The target is ThiS, a small archaeal sulfur-carrier protein of thiamine biosynthesis. The binder, an antibody Fv, starts out against a patch of strands and neighbouring loops where charged side chains mingle with nonpolar ones.

Target sequence: MIIKAVLSPEKNEKKIELLENSTALDMLKNLDLNPDVMIVIRNEVPIPVDEKLKDKDVLNIIRVVSGG

Starting design: VH: QVQLQQPGAELVQPGTSVRLSCKASGYTFTNNKIHWVKQRPGQGLEWIGEIYTGSGNTNYNEKFKTKATLTVDKSSSTAYMQLSSLTSEDSAVYYCTRSRDSRLYIDYWGQGTLVTVSA VL: DIQMTQSPASLSASVGETVTITCRASGNVDGFVAWYQQKQGKSPQLLVYNSDNLADGVPSRFSGSESGTQYSLKINSLQPEDFGSYYCQHDLDPPYTFGSGTKLELK

Modelled complex:
């Protein structure tokens, strides 16, 4: 399946090929991103990293910053 | 209501430049892309390029890379396309369009600006 | 660049007929295809995204489908308001090219 990831703040689009039944965690690993500091958003709603992805999903990925 | 407001027409001389405007309202401007699309009279649609309104990052159709320059003014929620070195082949309707960062497909079209290049 | 070859270029049909318009991508676009309707003198409007999802407010007589690199728009039981021009577009990677269009006319 093919999904698109939009990385903030740059708004870089990346096309990612994943196996069927892949999760948001599998996407983050494909991108070499640390899941502990990322929020994955689908349809403007945060999703957990074990959420199953669907073909043609668009995922917005935001780095969590420890606030001062 | 989502709106993309464009001037109806521009009459310009060959060899000059024109800057077309696209004023957005009814949504959060910076979470979107603006695409520009050309349609010559009686002809189909050509994708010119896109700009991420939050970052200013652009992608251009190679065919238009030296013809068009895309910019945004976040403070006025306005996207711009400058067309340079105008010729009669640039006479067309130019649409600005929106796609959301969360969906990426084009979901709204402006009414278009008719550009007429005449001596 | 991926080209979208759209057919037919024009089509005459009567109200109540079922019509199908096709686009063939010159490479894999992986279902990232949209369809637009443009009525005479108006701007285009979205009908279908991601090959087979109807946009909000689009009547269910419209449907999209994909088979390999071929994408189709089907209109069941054609209504008077459906006459106009139709365009496909892929939106996988820039440039996001459009098909050449299909003009749907009343027979």
């Amino acid at each position: 399946m093919i999904i698109k990831a939009v990385l903030s703040p740059e708004k870089n689009e990346k096309k990612i090929e994943l196996l069927e039944n892949s999760t948001a965690l599998d996407m983050l690993k494909n991108l070499d991103l640390n899941p502990d500091v990322m929020i994955v958003i689908r349809n403007e709603v945060p999703i957990p990293v074990d959420e199953k992805l669907k073909d043609k999903d668009v995922l917005n990925i935001i780095r969590v910053v420890s606030g001062g | 209501q989502v709106q993309l407001q464009q001037p109806g027409a521009e009459l310009v001389q060959p060899g000059t430049s024109v800057r077309l405007s696209c004023k957005a309202s009814g949504y959060t401007f910076t979470n979107n892309k603006i695409h520009w699309v050309k349609q010559r009279p009686g002809q189909g649609l050509e994708w010119i390029g896109e700009i991420y309104t939050g970052s200013g990052n652009t992608n251009y159709n190679e065919k238009f890379k030296t013809k068009a320059t895309l910019t945004v003014d976040k403070s006025s929620s306005t996207a711009y396309m400058q067309l340079s070195s105008l010729t009669s082949e640039d006479s067309a309707v130019y649409y600005c369009t929106r796609s959301r960062d969360s969906r990426l497909y084009i979901d709204y079209w402006g009414q278009g600006t008719l550009v007429t290049v005449s001596a | 660049d991926i080209q979208m070859t759209q057919s037919p270029a024009s089509l005459s049909a009567s109200v109540g007929e079922t019509v199908t318009i096709t686009c063939r991508a010159s490479g894999n676009v992986d279902g990232f295809v949209a369809w637009y309707q443009q009525k005479q003198g108006k701007s285009p409007q979205l009908l279908v995204y991601n090959s087979d999802n109807l946009a909000d407010g689009v009547p269910s007589r419209f449907s999209g489908s994909e088979s390999g690199t071929q994408y189709s728009l089907k209109i069941n039981s054609l209504q008077p308001e459906d006459f106009g021009s139709y365009y496909c577009q892929h939106d996988l990677d820039p440039p996001y090219t459009f098909g050449s269009g299909t003009k749907l006319e009343l027979k």

All structures and effects described here come from computer prediction, not from measurement. Antibody residues are labelled HC (heavy chain) or LC (light chain) and numbered sequentially along each chain; unlabelled residues belong to the target.

In the starting model, the HC loops reach target residues including E10, K11, E13 and E44, while the LC meets I2, K4, K15 and K56. Each round makes a mutation in the best design so far, the incumbent, and compares the two.

Does HC S102W, in CDR-H3, improve binding to the target?

Result: No, it makes predicted binding far worse. The serine only grazes E44, V58 and N60, yet with tryptophan the model cannot place the antibody with confidence. Such light contacts do not explain the loss, but the position may be particular about its side chain. The starting design remains the incumbent.

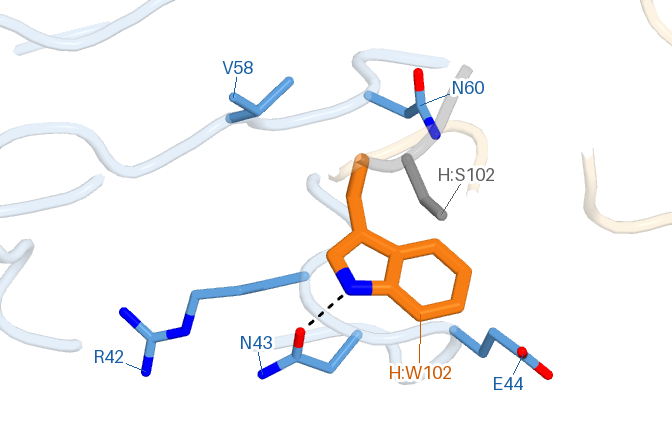
HC S102W near target E44, V58 and N60, with the old side chain in gray, the new one in orange and target residues in blue. In every panel, a dashed line is a polar contact in that particular model; only those that persist from model to model count as bonds in the text.

Can the HC Y52F variant, altered in CDR-H2, out-bind the incumbent?

Result: Yes, it is predicted to, and it becomes the incumbent. Tyrosine lies against K11 and E13 and hydrogen-bonds to E13. Phenylalanine keeps the packing but lacks the hydroxyl for that bond. Elsewhere, framework residue LC E66 loses its salt bridge to K56. These losses do not explain the gain, though they suggest that the ring matters more than its hydroxyl.

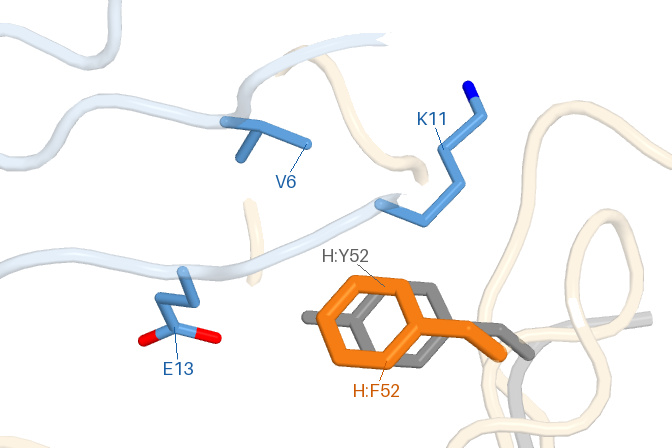
HC Y52F with target V6, K11 and E13.

How does HC S55H, in CDR-H2, affect recognition of the target?

Result: Predicted recognition suffers greatly, so the serine stays. It hydrogen-bonds to the backbone of E10 and rests against K11, whereas histidine leaves no reliable binding arrangement. A spot this close to the target's backbone may have room only for a very small side chain.

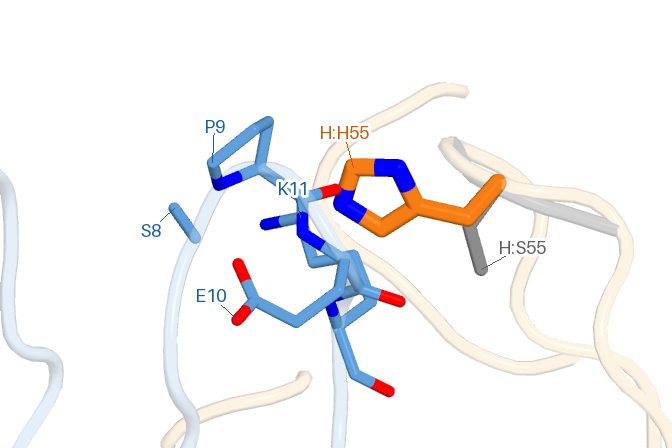
HC S55H, overlaid on the earlier design's pose, beside target P9, E10 and K11.

Does the HC R103G variant, altered in CDR-H3, gain or lose affinity?

Result: It loses a great deal of predicted affinity and is set aside. Arginine only brushes N43 and V58, but with glycine the complex becomes uncertain. The contacts give little explanation; arginine might contribute through its charge or by supporting the loop's shape.

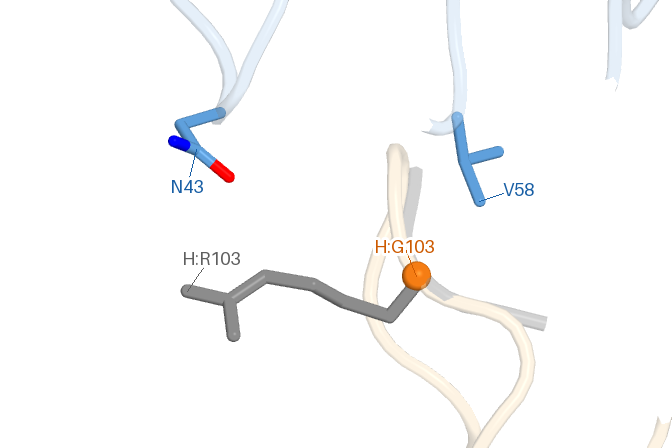
HC R103G with target N43 and V58.

Does HC F52V, in CDR-H2, improve binding?

Result: No, modelled binding is far worse, and phenylalanine is kept. Its ring covers K11 and E13, while the valine variant finds no convincing fit. Lysine and glutamate have hydrocarbon stems beneath their charged tips, and a short, branched side chain probably cannot cover them as a flat ring does.

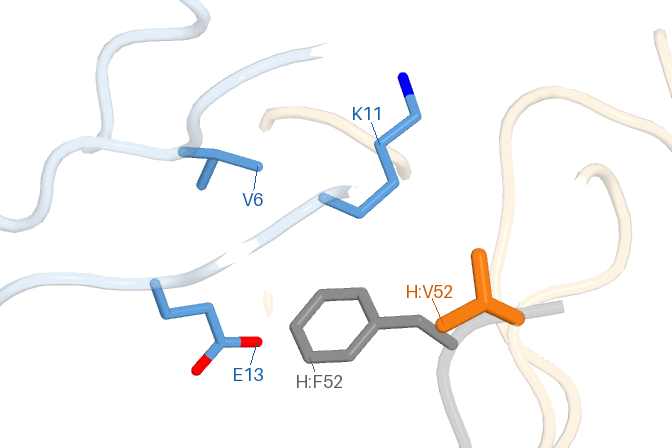
HC F52V with target V6, K11 and E13.

Can the HC S102R variant, altered in CDR-H3, out-bind the incumbent?

Result: No, it is predicted to fall far short and is dropped. In this model of the incumbent, the serine hydrogen-bonds to E44. Arginine could in principle pair with that glutamate, yet no dependable complex emerges. The position may need a small, precisely placed hydrogen-bonding group more than an opposite charge.

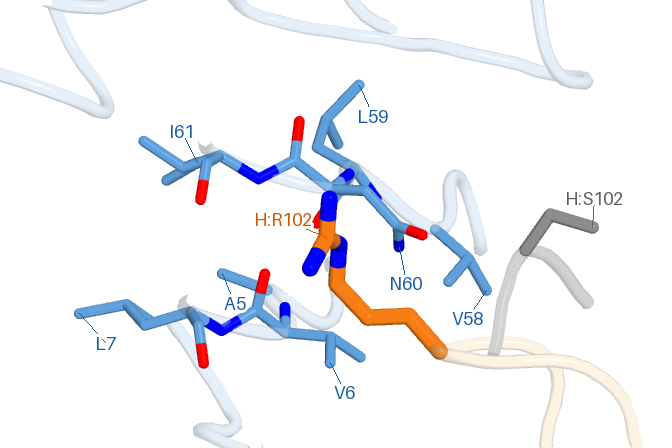
HC S102R, overlaid on the earlier design's pose, near target V6, V58 and N60.

What does LC D93V, in CDR-L3, do to recognition?

Result: Recognition suffers badly in the prediction, so the aspartate stays. It lies against K15 and forms a salt bridge with it. Valine cannot answer the lysine's charge, and the variant has no well-defined placement, which suggests that this pairing helps anchor the light chain.

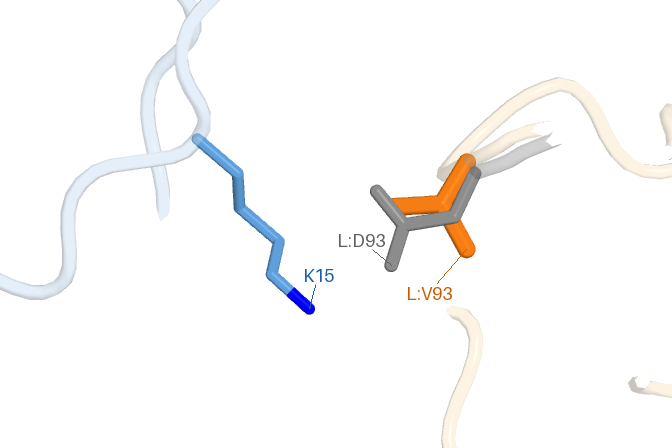
LC D93V, overlaid on the earlier design's pose, beside target K15.

Is affinity gained or lost with HC R103Q, in CDR-H3?

Result: Computed affinity drops sharply, and the incumbent stands. Arginine's slight contact with N43 and V58 again gives way to an uncertain complex. Glutamine is polar and fairly long but fares as glycine does, so arginine's charge or full reach may matter in a way the contacts do not reveal.

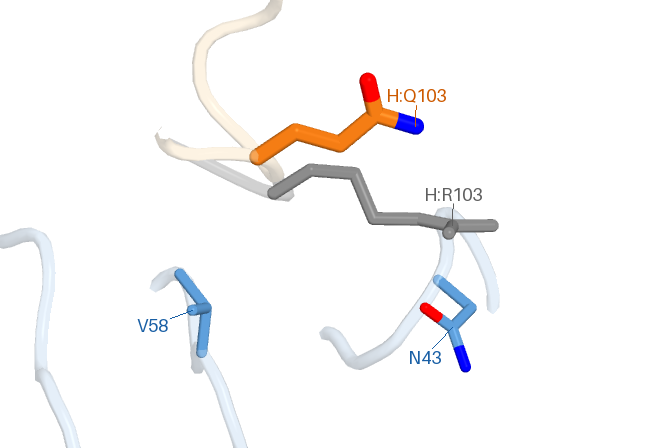
HC R103Q with target N43 and V58.

Does HC T30I, in CDR-H1, improve binding?

Result: No, it is predicted to be roughly neutral and is not adopted. Threonine and isoleucine both just skim K11. At the rim of the interface, the extra nonpolar surface seems to have little to cover.

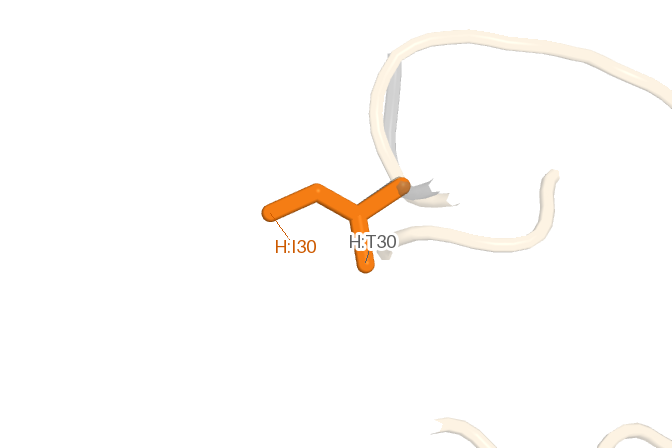
HC T30I, with no target residue close enough to draw.

Can the LC P94L variant, altered in CDR-L3, out-bind the incumbent?

Result: Yes, by prediction it can, and it takes over as incumbent. Neither proline nor leucine keeps up any contact with the target. Elsewhere, HC N57 gains a hydrogen bond to the backbone of K11, and HC D101 stops packing against that lysine. The benefit is presumably indirect: removing proline's backbone constraint may let the loops settle differently.

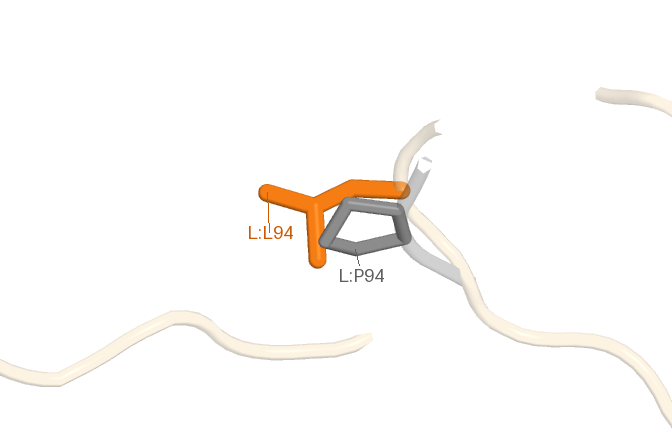
LC P94L, with no target residue near enough to show.

How does HC S102A, in CDR-H3, affect recognition?

Result: Predicted recognition suffers severely, and serine is retained. Here it is modelled as only grazing E44, V58 and N60, yet alanine leaves the antibody without a trustworthy position. Since alanine is serine minus the hydroxyl, crowding cannot be the whole story at this site; the hydroxyl itself appears to count.

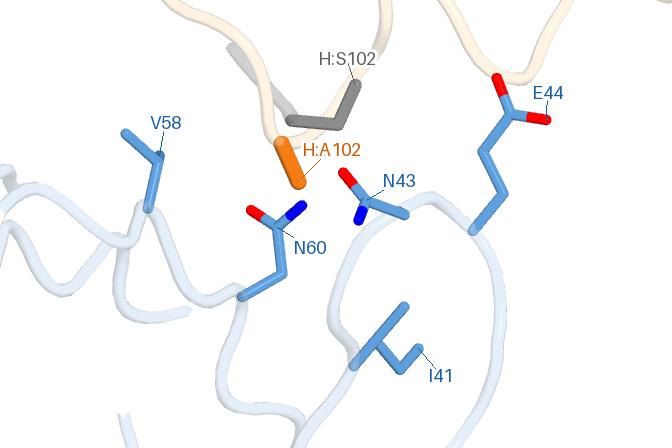
HC S102A with target N43, E44, V58 and N60.

Does the HC L104A variant, altered in CDR-H3, gain or lose affinity?

Result: It is predicted to lose much of its affinity and goes no further. Leucine nestles among K4, V6, E13 and V58, and with alanine the model settles on no clear complex. Leucine's size and shape probably suit this patch of valines and hydrocarbon stems, which a methyl group would leave unfilled.

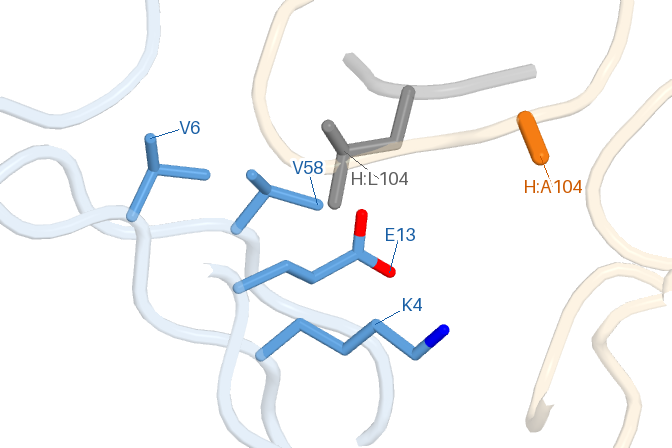
HC L104A, overlaid on the earlier design's pose, among target K4, V6, E13 and V58.

Does HC L104F, at the same position, improve binding?

Result: No, it makes computed binding far worse, so leucine stays. Its packing with K4, V6, E13 and V58 is again replaced by an unreliable fit. With both a smaller and a larger nonpolar residue faring poorly, the patch seems to select for shape as well as hydrophobicity.

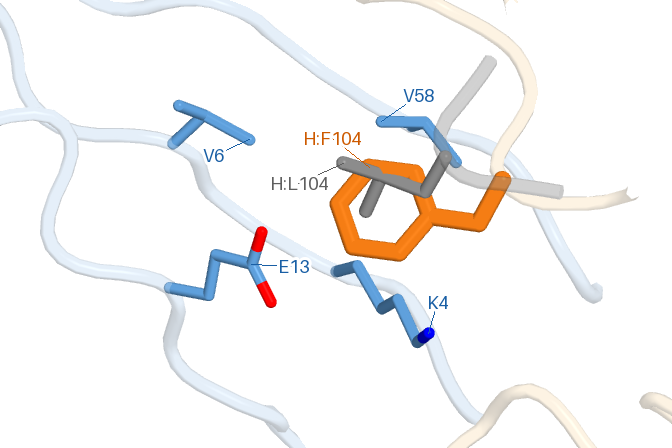
HC L104F among target K4, V6, E13 and V58.

Can the LC D30R variant, altered in CDR-L1, out-bind the incumbent?

Result: Yes, by a wide predicted margin, and it is the new incumbent. Aspartate packs against I2; arginine does so too and adds a salt bridge to E17. Swapping a short acidic side chain for a long basic one likely suits this glutamate in both reach and charge. The gain comes even though HC R100 loses its salt bridge to E44.

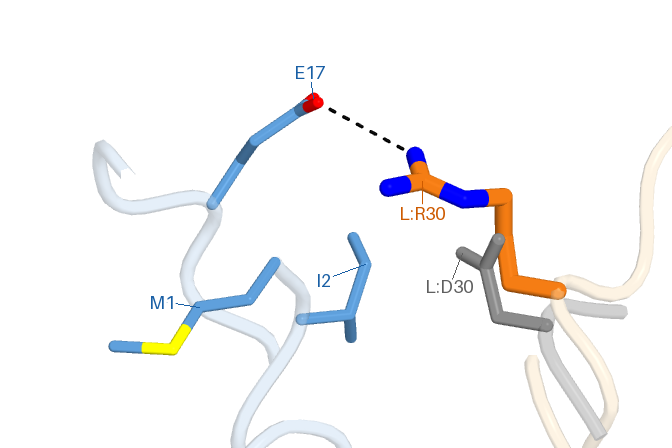
LC D30R with target M1, I2 and E17.

What does HC T30V, in CDR-H1, do to recognition?

Result: Recognition looks essentially the same in the prediction, and threonine is kept. Valine has a similar shape and makes the same glancing contact with K11. As with isoleucine, giving up the hydroxyl appears to matter little at this edge.

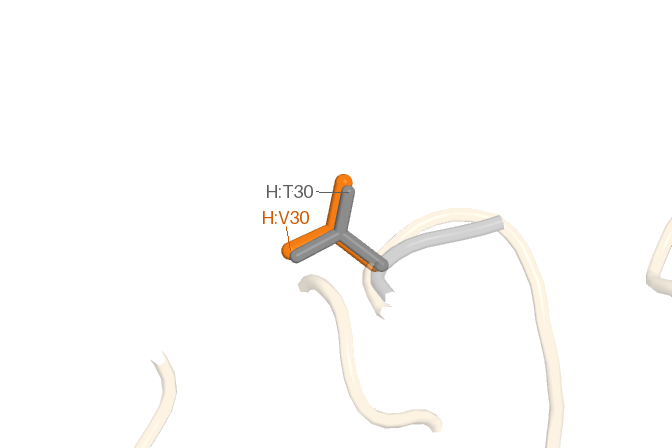
HC T30V, with no target residue close enough to draw.

Is affinity gained or lost with HC S55T, in CDR-H2?

Result: Predicted affinity is lost, and the incumbent holds. Threonine still rests against K11 but lacks serine's hydrogen bond to the E10 backbone. HC N57 also loses its hydrogen bonds to the K11 backbone and N12, and LC Y96 its bond to E13, although HC R103 gains one to N43. The added methyl may nudge the loop out of place, in keeping with the tight fit suggested by histidine.

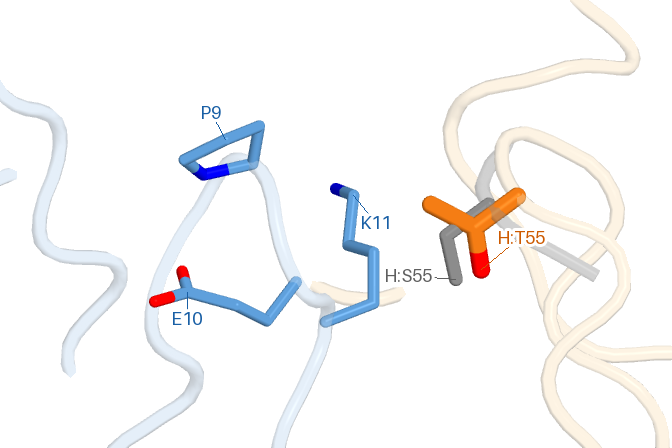
HC S55T beside target P9, E10 and K11.

Does HC S102G, in CDR-H3, improve binding?

Result: No, predicted binding is far worse, and serine stays. Glycine cannot make serine's hydrogen bond to E44, and the model finds no secure arrangement. Taken with tryptophan, arginine and alanine, this suggests a need for both small size and a hydroxyl, though the bond to E44 appears in only some models.

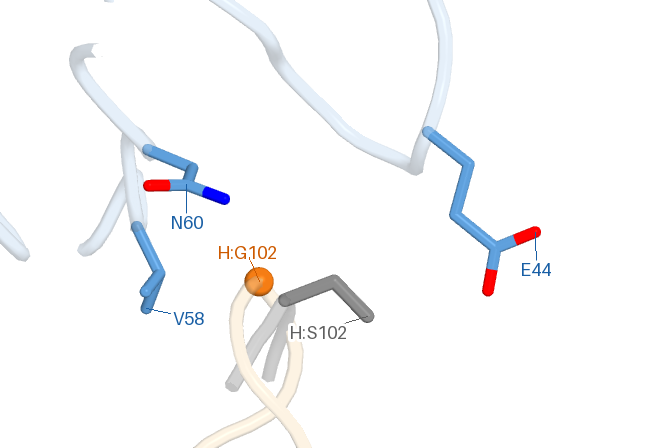
HC S102G with target E44, V58 and N60.

The best design overall carries HC Y52F, LC P94L and LC D30R. It is predicted to bind far better than the starting design, and its interface is modelled with confidence.

Final design: VH: QVQLQQPGAELVQPGTSVRLSCKASGYTFTNNKIHWVKQRPGQGLEWIGEIFTGSGNTNYNEKFKTKATLTVDKSSSTAYMQLSSLTSEDSAVYYCTRSRDSRLYIDYWGQGTLVTVSA VL: DIQMTQSPASLSASVGETVTITCRASGNVRGFVAWYQQKQGKSPQLLVYNSDNLADGVPSRFSGSESGTQYSLKINSLQPEDFGSYYCQHDLDLPYTFGSGTKLELK

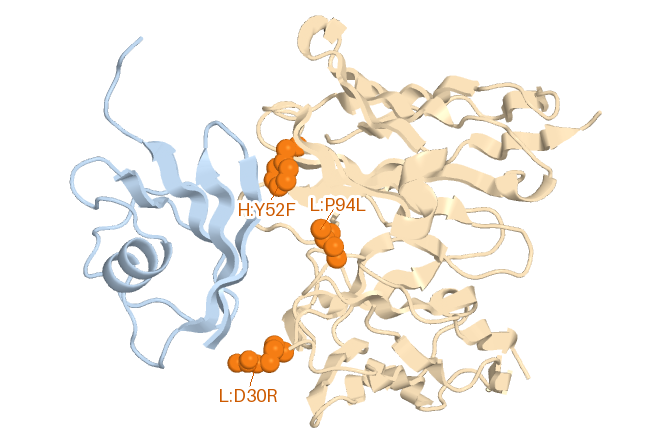
The whole final complex, with the target in pale blue, the binder in pale orange and side chains that differ from the start as orange spheres.

For this target, the predictions favor close-fitting nonpolar contacts surrounded by matched charges. HC 104 wants leucine against K4, V6, E13 and V58, and HC 52 wants an aromatic ring over K11 and E13, with phenylalanine preferred to tyrosine. LC 30 does best with arginine reaching E17, and LC 93 with aspartate facing K15. Serine suits both HC 55, by the E10 backbone, and HC 102, near E44. Arginine at HC 103 and leucine at LC 94 are also favored, for reasons their own contacts leave unclear.

Other modelled contacts go untested by mutation, including the salt bridges from HC K33 to E13 and HC D101 to K11, the packing of LC F32 against I2, K4 and K56, and the backbone hydrogen bonds from LC D91 and LC L92 to K4.

The predictions argue against resizing HC L104, shrinking the ring at HC 52, replacing either serine, or removing the charge from HC R103 or LC D93. Nonpolar swaps at HC 30 offer no expected gain, but light contact alone does not mark a position as free to change, as HC S102 and HC R103 show.